A binder for this site on a bacterial DUF4411 family protein faces a mixed chemical problem. The surface is mostly helical, and it sets aromatic and aliphatic side chains, which favor being covered, beside polar groups that need hydrogen-bond partners if they give up their water. The binder here was a 126-residue nanobody. Nothing below was measured: the structures and the binding outcomes are all computed predictions.

Target sequence: MDFRTPPASAIFPSLREVSAWASGQSYEPAAVSAFLQVADYYLVAQARARGDAVVTHEVPSQSARRIKIPDACIGLGIKCMTPYEMLRRERARFVLAAG

Starting nanobody: EVQLVESGGGLVQAGDSLRLSCTASGRTFGLPLMAWFRQAPGKEREFVSVIIPEYGAADYADSVRGRFSISADSAKNTVYLQMNSLKPEDTAVYYCAVSKSLLILDFRDPSEYAHWGQGTQVTVSS

The predicted pose of the binder on its target:
Amino acid sequence: MDFRTPPASAIFPSLREVSAWASGQSYEPAAVSAFLQVADYYLVAQARARGDAVVTHEVPSQSARRIKIPDACIGLGIKCMTPYEMLRRERARFVLAAG
Amino acid sequence: EVQLVESGGGLVQAGDSLRLSCTASGRTFGLPLMAWFRQAPGKEREFVSVIIPEYGAADYADSVRGRFSISADSAKNTVYLQMNSLKPEDTAVYYCAVSKSLLILDFRDPSEYAHWGQGTQVTVSS
């Protein structure tokens, strides 16, 4: 699979799955609509299609008025971490390989 | 409102190449999905290629895969269709189309697209 530019046919099933998840939760309709209009939606769908972890500064929301990236990741079974966690994991792997 | 203008059509011989352009103007920020369709006389409009301009994800009808290449220049709000190894059956009016969102059922379905250009004629002689 081309990691740089996957084909549209690989992305659209995930886009539909993420949309169905968002609509199936107890979020307010405005929150669902807002989420589906932003880059966060595509990022989550792409991560699901590729099996990638998502890196974000955001923390989970407990609000029905807003869908944040970690909320969608938790609901869809996508691994999600902060940039600091990603950097720690990369440095730990690098140190072990060097040692 | 969104306006789409196609260009680059013409009369060429089989085996030749052409490059089509589609430039979007108006309220074009964040255009989620752009596609090329074509229609030959007496036939239904058929899907050719699609791209998500911001991210570069693309796809093609089987009849053009390997011969056609779609690309985008988001800074210019322009999508290109490079058509190589042209055949007489590629003769058609080529239309550019854009959707309102990525929330669609089938990018090959013309009904998913909200705005259409007026088309550019491509004629491939044998």

Residues are numbered sequentially along each chain, without an antibody numbering scheme. In the starting model, the target's F12 was surrounded by the binder's L33 (CDR1), I52 (CDR2), and I104 and F107 (CDR3). Binder I52, Y55 and L102 lay against target Y42, while binder A58, D59 and L105 made hydrogen bonds to target A8, S9 and R16, respectively. Each trial made substitutions in the parent sequence, meaning the best design up to that point, and was judged against it.

Our model suggested that V50A, in CDR2, greatly hindered recognition of the target. Valine had only grazed target A8, yet with alanine the complex could not be placed reliably. So slight a contact does not explain the loss, though valine may have supported the neighboring binder side chains.

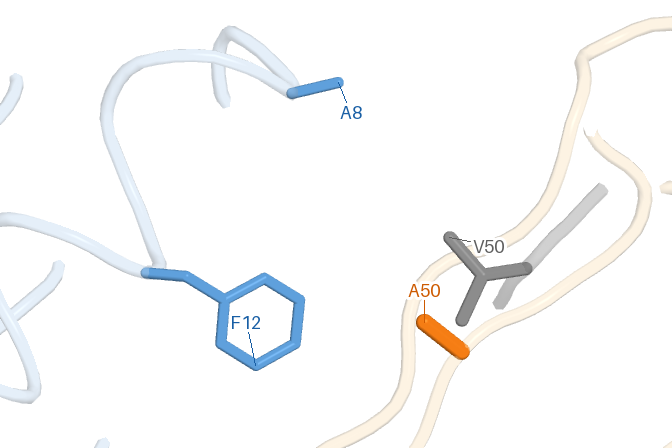
V50A near target A8 and F12, with the old side chain in gray, the new one in orange and target residues in blue. In every panel, a dashed line is a polar contact in that particular model; the text goes by what most predictions agree on, which may be fewer bonds.

In simulations of the complex, the Y55F+D59E variant was predicted to bind less favorably than the parent sequence. In CDR2, Y55 had rested on target Y42, and D59 had hydrogen-bonded to both the side chain and backbone of target S9. Removing a hydroxyl and lengthening the acid left no dependable pose, and either substitution could have been responsible.

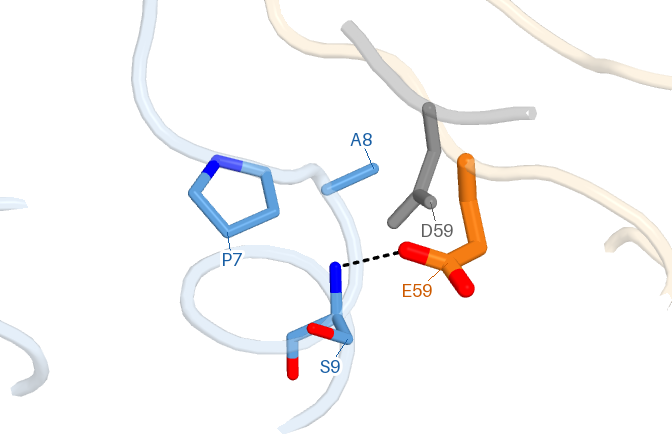
D59E beside target P7, A8 and S9.

L102G, in CDR3, gave what was likely a far poorer binder. Leucine had packed against target L15 and Y42, and the variant had no convincing bound arrangement. Glycine probably left those nonpolar surfaces uncovered while loosening the loop.

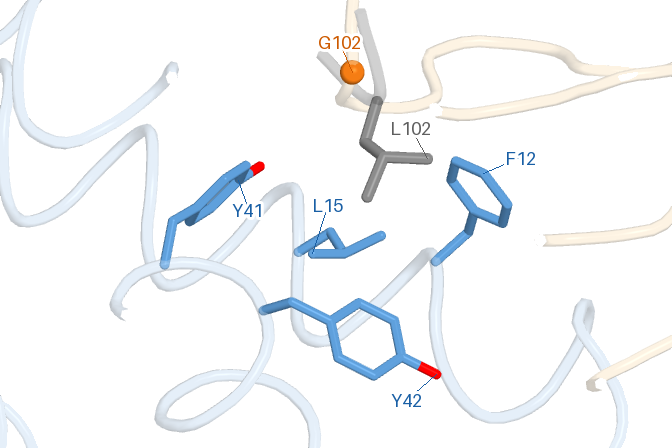
L102G laid onto the parent's pose, with target F12, L15, Y41 and Y42.

Basically, L102N pushed predicted binding sharply downward. Again, no reliable pose emerged. Asparagine is close to leucine in size, but its amide needs hydrogen bonds, which presumably made it a poor partner for target L15 and the ring of Y42.

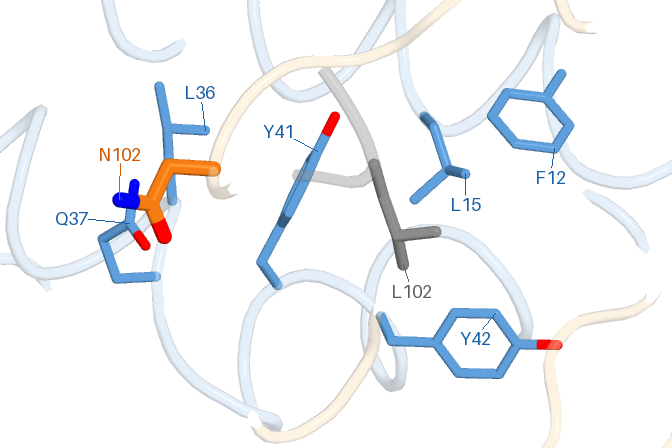
L102N laid onto the parent's pose, among target F12, L15, L36, Y41 and Y42.

Variant L103A+L105E behaved as an improved binder in the model. In CDR3, L103 had only brushed target S19, L36 and Y41, whereas the smaller alanine packed against L36 and Y41. E105 kept the backbone hydrogen bond to target R16, and binder I52 lost contact with target Y42. Alanine may have let the loop sit closer, and glutamate may have suited the arginine's positive charge, although no salt bridge appeared. The credit could not be divided, and both substitutions entered the parent sequence.

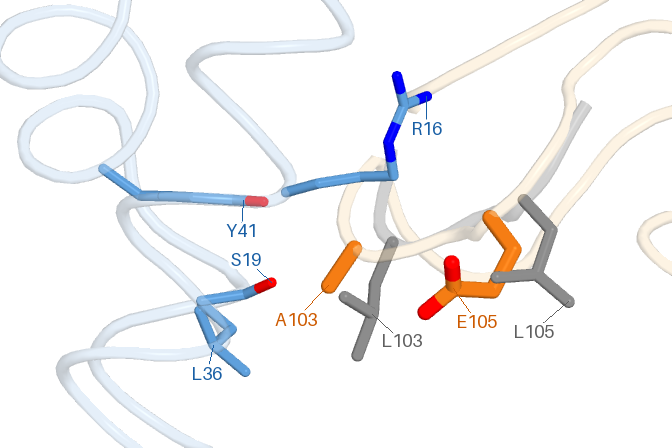
L103A+L105E with target R16, S19, L36 and Y41.

The model suggested that Y55W strongly impaired recognition. Tyrosine had packed on target Y42, and tryptophan extended this to I11, L15 and Q46. Binder L31 also reached Y42, but A103 came away from target Y41. The larger ring may have shifted the fit at CDR3's expense, a reminder that touching more of the target need not help.

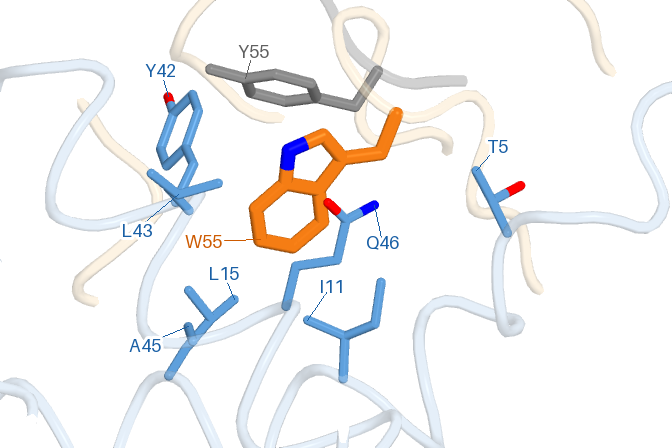
Y55W among target I11, L15, Y42 and Q46.

In simulations, the A58I variant was predicted to bind about as favorably as the parent sequence, which was retained. Both residues made the same backbone-to-backbone hydrogen bond from CDR2 to target A8. That bond uses no side-chain atoms, which probably explains why the added bulk mattered so little.

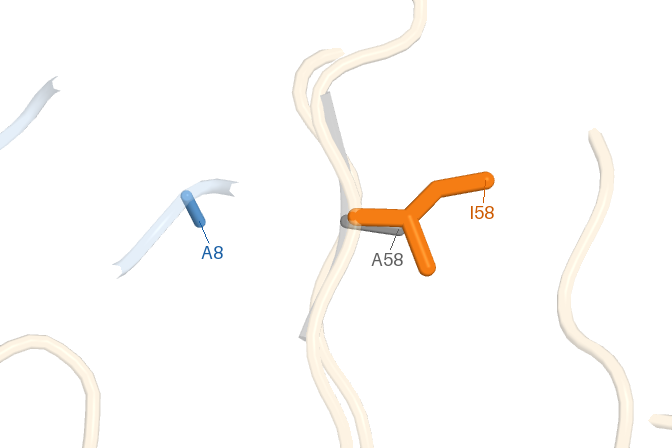
A58I next to target A8.

L102Y+R108H in the binder was likely much worse than the parent sequence. L102 had been packing on target L15, while R108, also in CDR3, had barely reached target S9. The variant could not be positioned with confidence. An oversized ring at 102 is a plausible cause, but the histidine's effect was not tested separately.

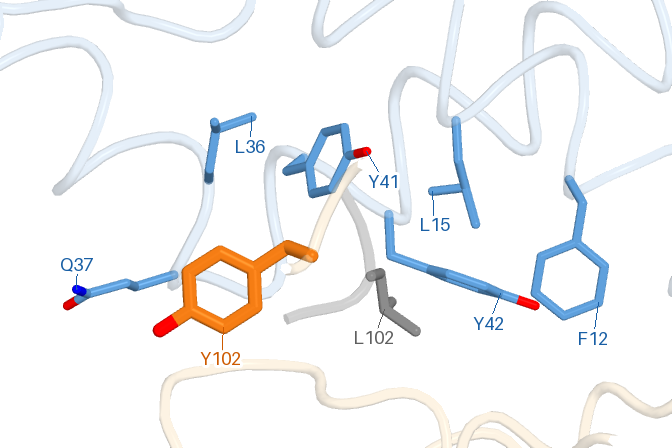
L102Y with target F12, L15, L36, Y41 and Y42.

I104L moved predicted binding downward. Both isomers packed against target F12, so the contacts alone do not account for the drop. Isoleucine branches closer to the backbone, and that shape may have fitted the ring or braced CDR3 better.

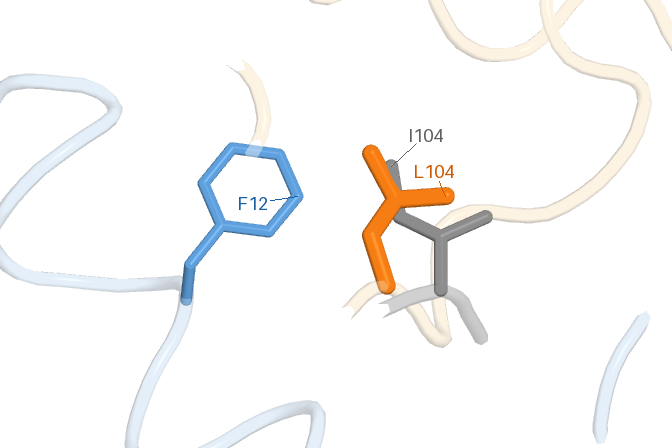
I104L against target F12.

Variant L102I behaved as a compromised binder in the calculations. Isoleucine kept leucine's contact with target L15 and added Y41 and Y42, and binder I52 regained Y42. However, binder D59 lost its bond to the side chain of target S9, and binder F107 lifted off target A8 and S9. The altered branching seemed to gain packing on one side of the site at a cost to the other.

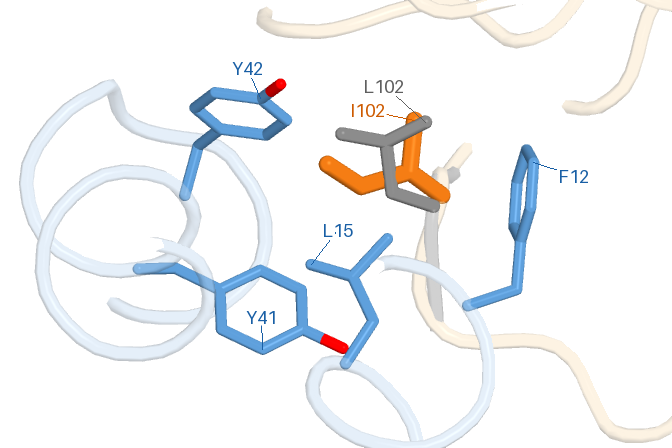
L102I with target F12, L15, Y41 and Y42.

Our model indicated that V50L severely hindered recognition. Where valine had skimmed target A8, leucine reached F12, and binder A57 and D59 gained packing on target A8 and S9. Meanwhile, binder I52 lost F12 and F107 lost A8, suggesting that leucine crowded its neighbors out. With alanine also faring badly, this position appeared to need something of valine's size.

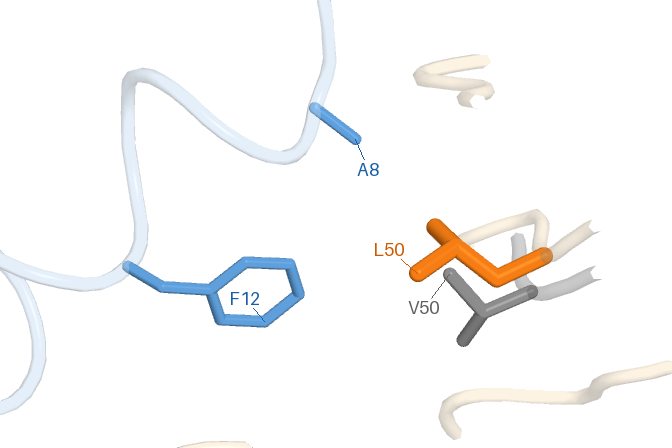
V50L near target A8 and F12.

In the modelled complex, Y55R+A57R was expected to bind far less favorably than the parent sequence. Y55 had lain on target Y42, and its CDR2 neighbor A57 had lightly touched target P6, P7, A8 and Y42. No trustworthy pose remained. Two long, charged side chains were probably hard to accommodate on this largely nonpolar patch, though neither could be blamed individually.

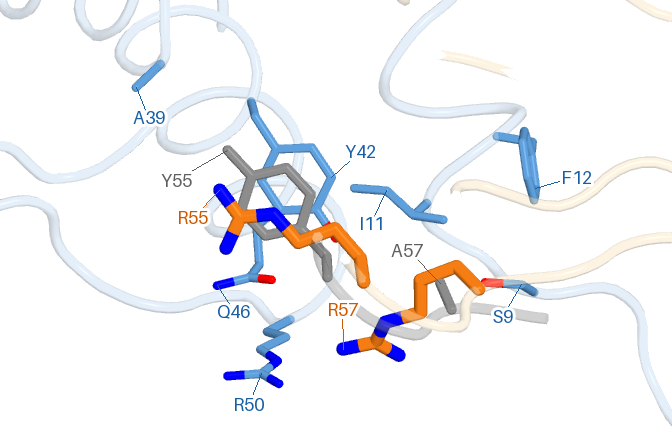
Y55R+A57R with target residues including I11, F12, Y42 and Q46.

L102P made for a much poorer predicted binder. Leucine's packing on target L15 gave way to an uncertain pose. Proline is nonpolar, but it has little reach and restricts the backbone, so it may have both missed L15 and distorted CDR3.

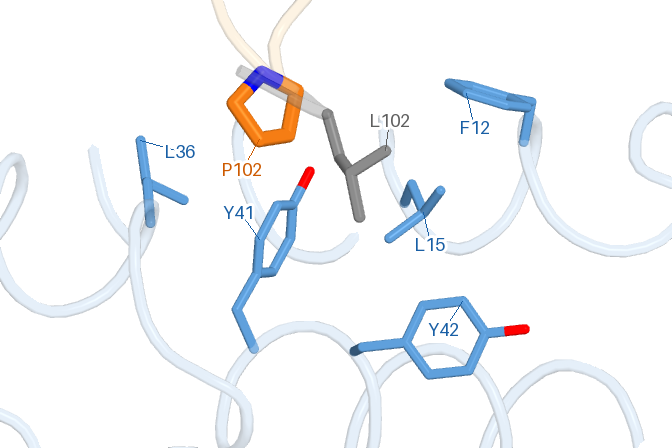
L102P laid onto the parent's pose, with target F12, L15, L36, Y41 and Y42.

Basically, F107Y pushed predicted binding upward. Phenylalanine had packed on target A8, S9 and F12. Tyrosine kept A8 and F12 and hydrogen-bonded to the backbone of S9, while binder D59 lost both its bonds to that serine and binder L31 gained contact with target V38. The hydroxyl apparently let one residue cover nonpolar surface and satisfy a polar group too. F107Y joined the parent sequence.

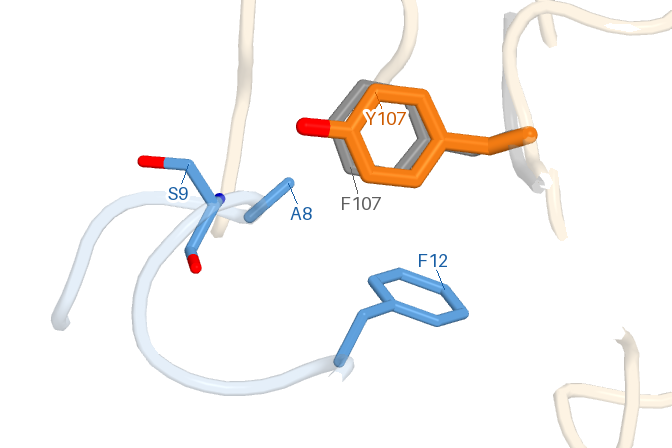
F107Y with target A8, S9 and F12.

Variant A58L behaved in the model as a binder equivalent to the parent sequence and was not adopted. The main-chain hydrogen bond to target A8 persisted, and leucine, like isoleucine before it, found no additional packing.

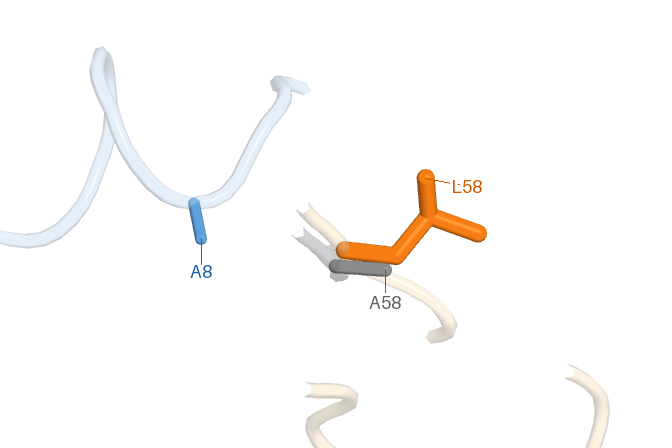
A58L next to target A8.

The model suggested that A58M had little effect on recognition, so alanine stayed. Methionine preserved the backbone bond to target A8. Binder L31 slipped off target V38 with no evident penalty, hinting that this contact contributed little.

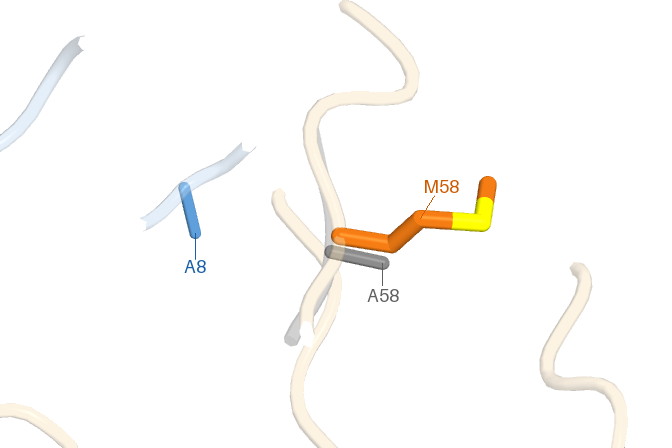
A58M next to target A8.

In simulations, the L102K variant was predicted to bind much less favorably than the parent sequence. Leucine had covered target L15, and with lysine no credible pose was found. Burying a charged amine against that hydrocarbon surface would probably be costly.

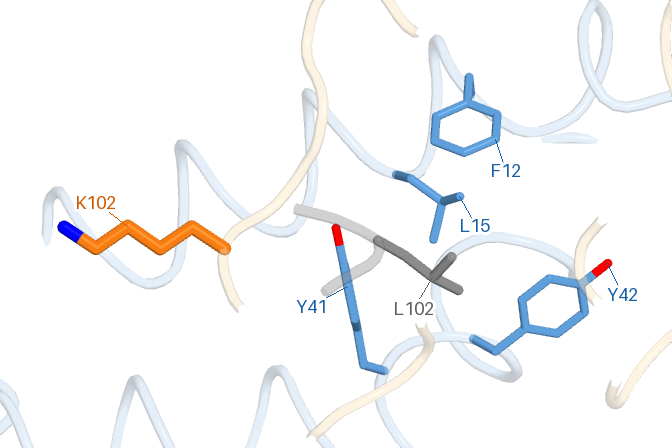
L102K laid onto the parent's pose, with target F12, L15, Y41 and Y42.

The best design overall carried L103A+L105E+F107Y, all in CDR3. It was predicted to bind far better than the starting nanobody, although its modelled interface was only moderately confident.

Final nanobody: EVQLVESGGGLVQAGDSLRLSCTASGRTFGLPLMAWFRQAPGKEREFVSVIIPEYGAADYADSVRGRFSISADSAKNTVYLQMNSLKPEDTAVYYCAVSKSLAIEDYRDPSEYAHWGQGTQVTVSS

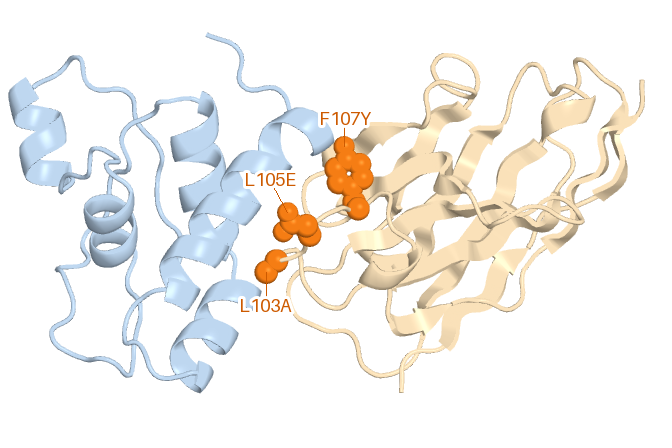
The final complex, with the target in pale blue, the binder in pale orange and the side chains that differ from the start as orange spheres.

For this target, the predictions favor closely fitted nonpolar side chains around F12 and L15. Binder L33, I52, I104 and Y107 enclosed F12, with isoleucine preferred over leucine at 104. Binder L102 covered L15 and outperformed every replacement tried, even its isomer. Valine at 50 did better than a smaller or larger residue, and tyrosine at 55, against target Y42, was never improved upon.

Around that core, the predictions favor tyrosine at 107, where it can bond to the backbone of target S9, and the pairing of a small A103 against target L36 and Y41 with an acidic E105 near target R16. Position 58 bonded to target A8 through its backbone and tolerated each larger nonpolar side chain tried. They argue against glycine, proline and polar or charged residues at 102, paired arginines at 55 and 57, and extra bulk at 50 or 55, where new contacts came at the expense of existing ones.